# Designing a nanobody against a DUF2147 protein

The target is a DUF2147 domain-containing protein from Alphaproteobacteria. The site combines a largely hydrophobic stretch of strands with loops rich in aspartate and arginine.

Target sequence: MILRAFRSACAALCLALGAISAAQAAEPTGTWLTQNGDAHIRIAKCGTGMCGTIVWLRDPVDPTTGEAPIDMRNPDPSKRGRKVMGLRIFAMTPDNNGAYSGPIYSTDDGNTYPAKITLRPDEYLEIQGCSGSVCGKELWRKVE

Starting nanobody: EVQLVESGGGLVQAGGSLRLSCVASGISFLFNRLAWYRQPPGNERDWVATISSFLIKYADSVKGRFTVSRDNAKNTLYLQMNSLEPEDTATYYCWDNSNKIWGQGTLVTVSS

Nothing here is measured in a lab: the structures are predicted, and each effect is judged from the modelled interface. Numbering runs sequentially along each chain, without an antibody scheme. Each design is built on the current lead and compared with it, beginning with the starting nanobody.

## The nonpolar side chains of CDR1 and CDR2

F54L, in CDR2, is predicted to weaken binding. The binder's Phe54 sits among target Ala39, Ile54, Leu57 and Val84. Leucine keeps only Leu57 of these and leans on Asp38, so it probably fills the hollow less well.

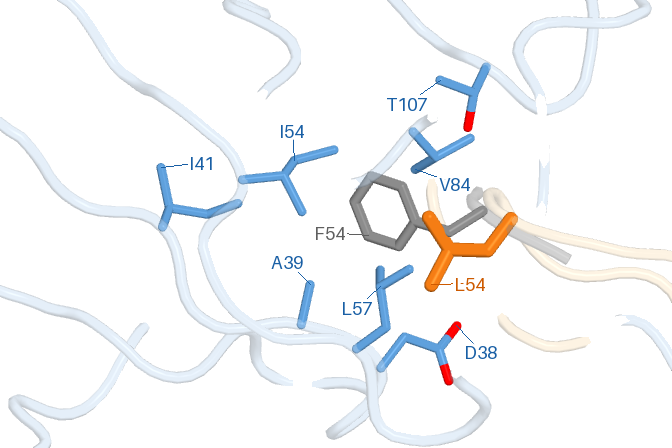
F54L near target Ala39, Ile54, Leu57 and Val84, with the old side chain gray, the new one orange and target residues blue. These views use one predicted model apiece and draw its polar contacts as dashes; some don't hold up in repeat predictions, and the text doesn't count them.

The CDR1 pair F31H/R33Y is strongly disfavored by the calculation. In the lead, Phe31 lies against target Ile104, Ile127, Gly129 and Glu138, while Arg33 forms a salt bridge with target Asp38. The variant has no reliable placement, and neither replacement can be blamed alone.

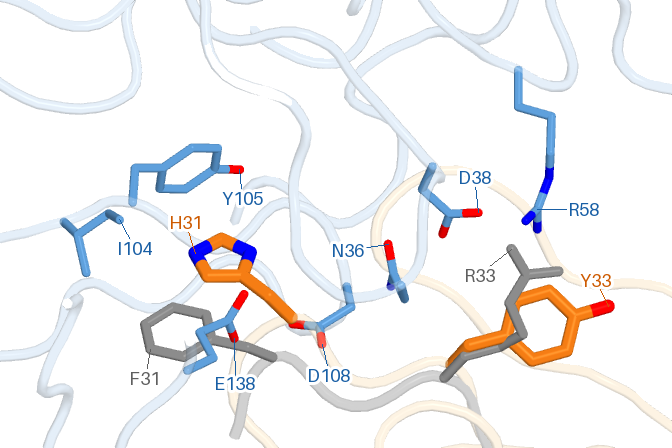
F31H/R33Y with target Asn36, Asp38, Ile104 and Glu138.

With L30E, also in CDR1, the nanobody is much less likely to bind, by the model. Leu30 covers target Tyr113 and Gly129, where a carboxylate would plausibly lose water without gaining a partner. The model settles on no dependable complex.

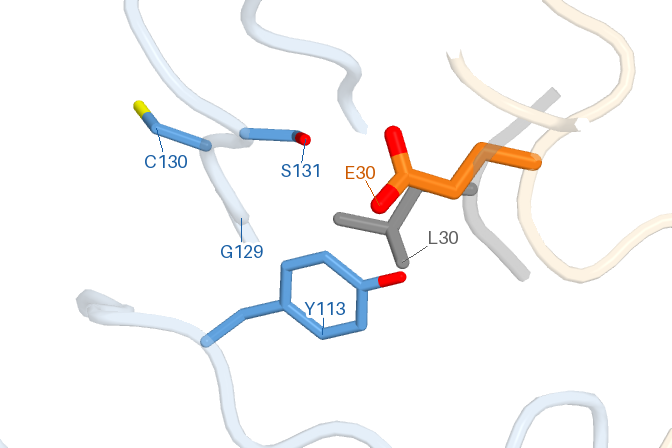
L30E with target Tyr113 and Gly129.

The calculation disfavors F54N. Asparagine leaves the hydrophobic hollow and hydrogen-bonds to target Arg73 and the Ile70 backbone. These polar contacts apparently do not make up for burying the ring.

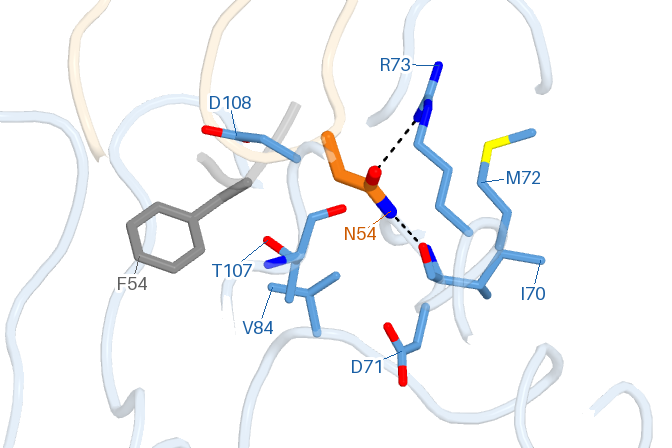
F54N with target Ile70, Arg73, Val84 and Asp108.

F31L/F54I is predicted to weaken binding sharply. Both rings give way to smaller aliphatic groups, and the docking becomes uncertain. Hydrophobic character alone seems insufficient, though the two effects cannot be separated.

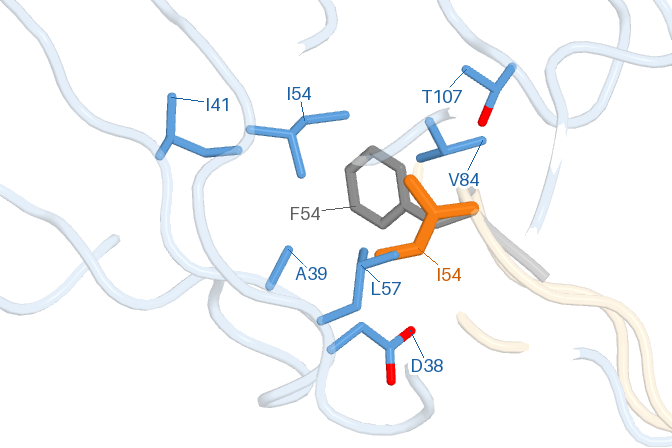
F54I, with the variant laid onto the earlier design's pose, near target Ala39, Ile54 and Leu57.

## CDR3 and the charged loops

S98D, in CDR3, is predicted to strengthen binding greatly and becomes the current lead. Ser98 only grazes target Gln35 and Asn36, and the aspartate lies near target Glu138, a like charge that cannot explain the gain. The benefit may be indirect: the binder's Phe31 shifts from target Ile127 and Gly129 to Ser106 and a backbone hydrogen bond with Asp108.

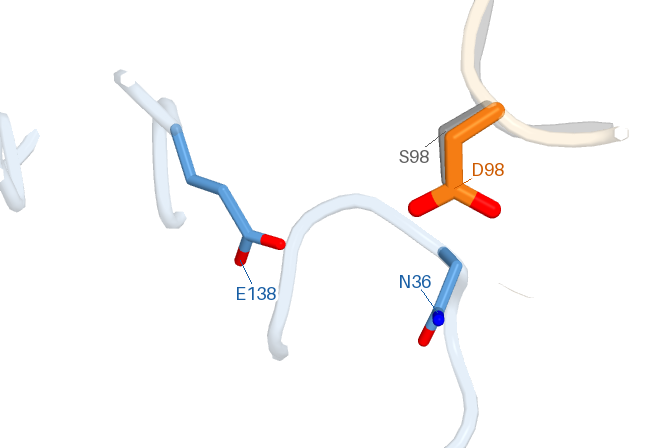
S98D with target Asn36 and Glu138.

R33E/I56R, spanning CDR1 and CDR2, is favored by the calculation and is carried forward. Position 33 gives up its salt bridge to target Asp38 and its closeness to the like-charged Arg58, and now just brushes Asn36. Arg56 rests on target Arg73 as isoleucine did, despite their shared charge, and adds a hydrogen bond to the Asp108 backbone. The whole pose shifts, returning Phe31 to target Ile127, so neither replacement can take sole credit.

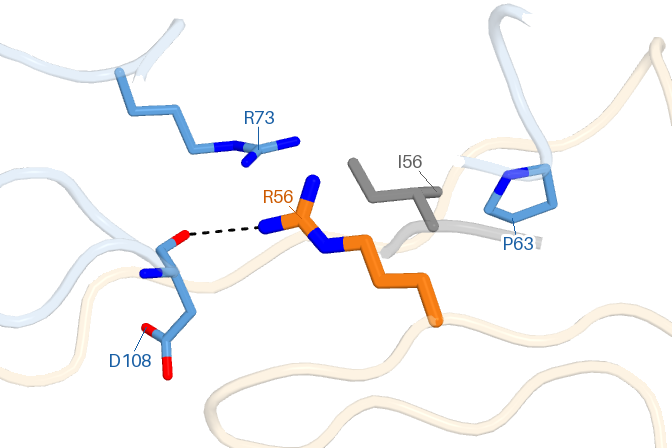
I56R with target Pro63, Arg73 and Asp108.

The CDR2 pair S53D/R56G leaves the design far less likely to bind, by the model. Ser53 makes little contact, whereas aspartate gains backbone hydrogen bonds but puts negative charge beside target Asp38 and Asp108. Gly56 loses the arginine's hold on target Arg73 and Asp108. Repulsion, lost contact or both could be responsible.

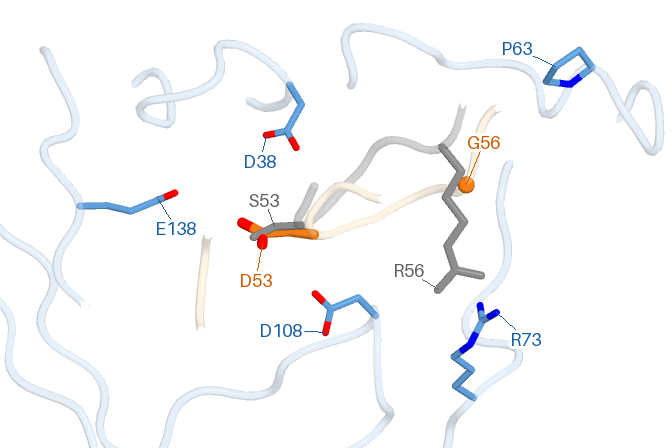
S53D/R56G with target Asp38, Arg73 and Asp108.

## CDR1 along the strands

S28A leaves predicted binding essentially unchanged, and the lead keeps serine. Either residue fits against target Val134 and Cys135, suggesting that the hydroxyl contributes little.

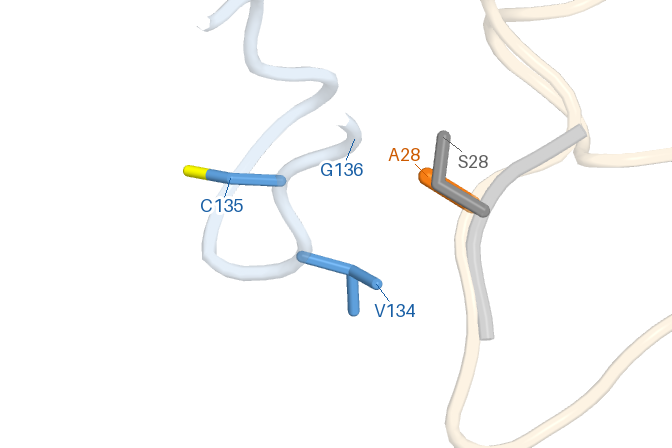
S28A with target Val134, Cys135 and Gly136.

The calculation strongly disfavors F31Y/E33S. The lead's Phe31 now spans target Ile127, Gly129 and Gly136 through Glu138, with a backbone hydrogen bond to Asn36. Tyrosine keeps most of that packing but loses Lys137 and the hydrogen bond, while Ser33, like glutamate, hardly reaches Asn36. The added ring hydroxyl may fit poorly, but this design does not isolate it.

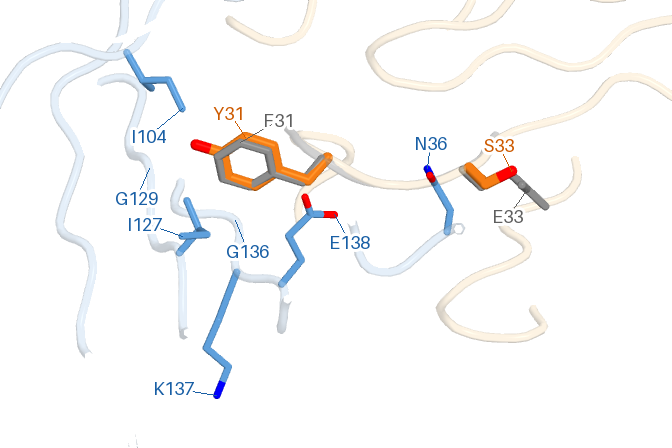
F31Y/E33S with target Asn36, Ile127, Lys137 and Glu138.

A large drop in predicted binding follows S28E. Glutamate still meets target Val134 and Cys135 and extends to Gly136, while the binder's Phe31 loses Gly136 and Lys137. A long, charged side chain here may crowd the ring out of place.

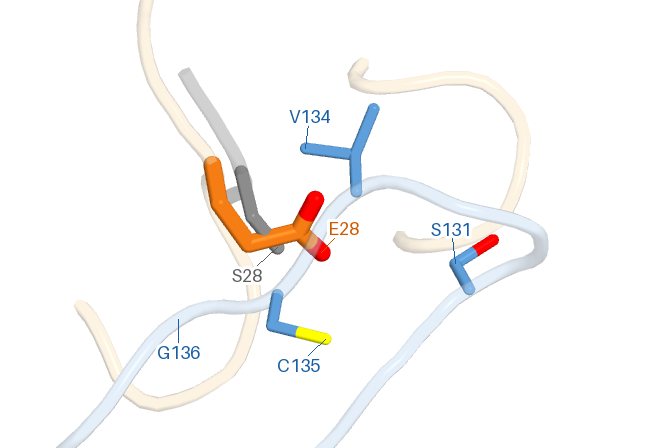
S28E with target Val134, Cys135 and Gly136.

S28G/R56H is much less likely to bind, by the model. Glycine has only a faint contact with the target's Val134 strand, and histidine in CDR2 keeps target Arg73 but loses the Asp108 hydrogen bond. Phe31 also slips off target Ile127, Gly129 and Gly136. Either replacement could be the cause.

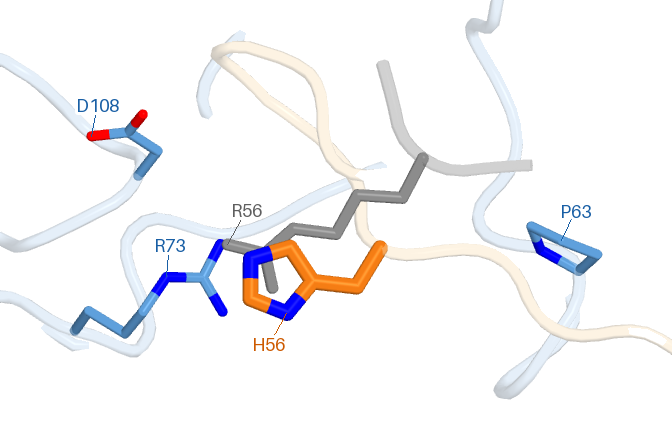
R56H with target Pro63, Arg73 and Asp108.

F31R is predicted to weaken binding. Arginine forms a salt bridge with target Glu138 but abandons Ile127, Gly129, Gly136 and Lys137. A flat ring seems to suit this strand surface better than a flexible, charged chain.

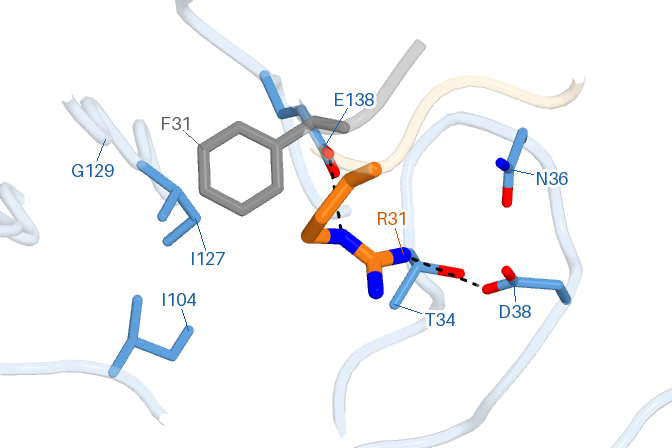
F31R with target Asn36, Ile127, Gly129 and Glu138.

On its own, E33S is disfavored by the calculation. Both side chains scarcely touch target Asn36, so their direct contacts offer no explanation, although Phe31 again leaves target Ile127 and Gly136. The loss is smaller than with F31Y/E33S, suggesting that the tyrosine carries its own cost.

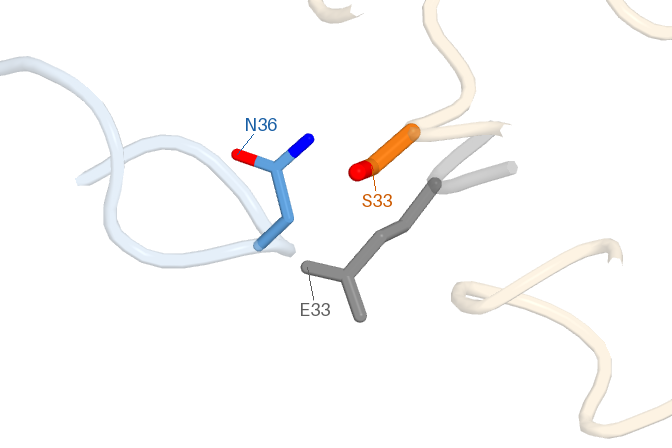
E33S with target Asn36.

## CDR2 beside the target's Asp38

F54M is predicted to weaken binding considerably. In the lead, Phe54 nestles against target Asp38, Ala39, Ile41, Ile54 and Leu57, and its backbone hydrogen-bonds to Asp38. Methionine reaches Val84 and makes a backbone bond to Arg73, but loses Ala39, Ile41, Ile54 and the Asp38 bond. A flexible chain is apparently a poor substitute for the ring.

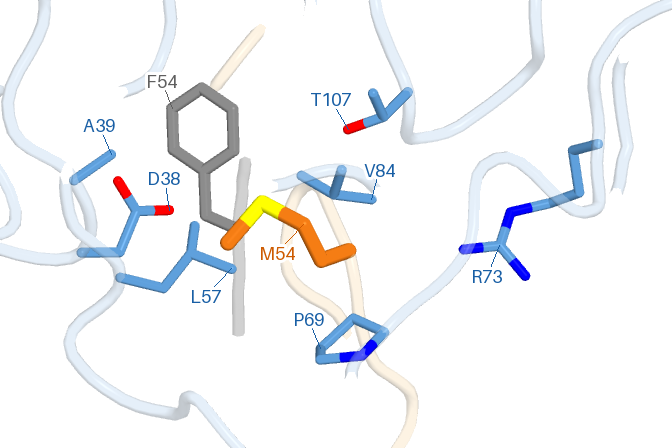
F54M with target Asp38, Ala39, Leu57, Arg73 and Val84.

L55S makes the design more likely to bind, by the model, and becomes the current lead. Leu55 lies against target Asp38 and Asp59, polar company for a hydrocarbon. Serine hydrogen-bonds to target Arg58 and Asp59, which probably suits this charged loop better. Nearby, Ser53 gains a backbone bond to target Asp38, and Arg56 a salt bridge with Asp108.

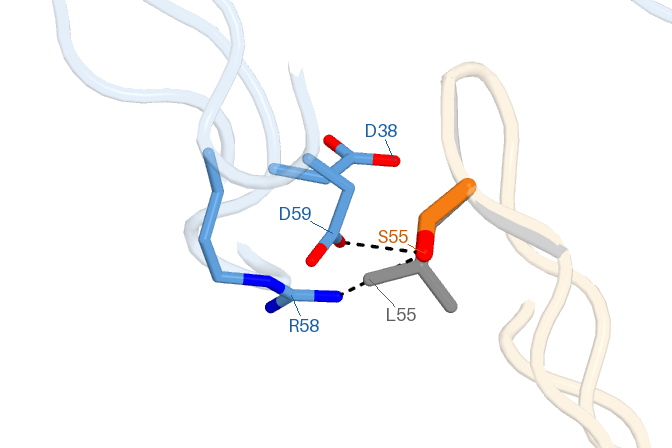
L55S with target Asp38, Arg58 and Asp59.

The calculation disfavors F54V. Valine keeps target Asp38 and Leu57 but loses Ala39, Ile41 and Ile54, and is probably too short to fill the hollow.

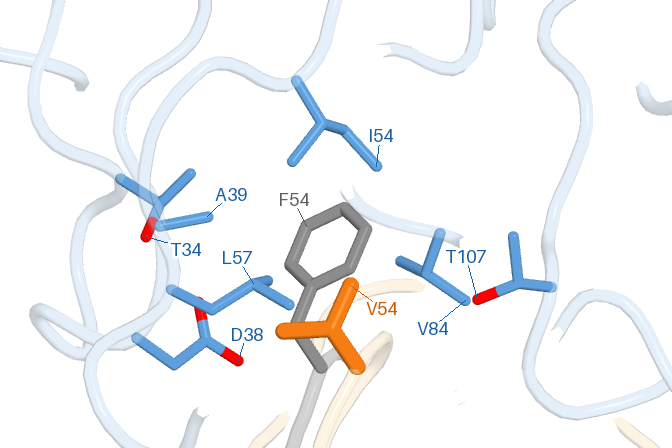
F54V with target Asp38, Ala39, Ile54 and Leu57.

## What this target wants from a binder

The best design is R33E/L55S/I56R/S98D. It has a confidently modelled interface and is predicted to bind far better than the starting nanobody.

Final sequence: EVQLVESGGGLVQAGGSLRLSCVASGISFLFNELAWYRQPPGNERDWVATISSFSRKYADSVKGRFTVSRDNAKNTLYLQMNSLEPEDTATYYCWDNDNKIWGQGTLVTVSS

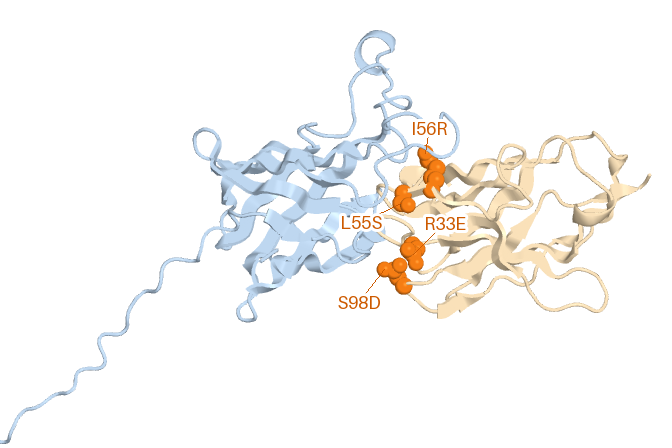
The whole final complex, with the target pale blue, the binder pale orange and the side chains that differ from the start as orange spheres.

The predictions favor phenylalanine at binder positions 31 and 54, the first across the target's Ile127 and Gly129 strand surface and the second in the hollow of Ala39, Ile41, Ile54 and Leu57. They also favor keeping leucine at 30, over target Tyr113, and a small serine or alanine at 28.

Against the charged loops, the model prefers polar partners: Ser55 for target Arg58 and Asp59, and Arg56 for Asp108, though Arg56 arrives only together with Glu33. Asp98 brings the largest predicted gain and ends up hydrogen-bonded to target Gln35. Glu33 is favored over serine despite minimal contact. The binder's Ser52, Lys57 and framework residues Arg70 to Ala73 also contact the target, but remain untested.

The calculations argue against replacing either phenylalanine, even when new polar contacts form, and against glutamate at 28 or 30. Aspartate at 53 and the removal of Arg56 also look risky, although each is tested only alongside another replacement.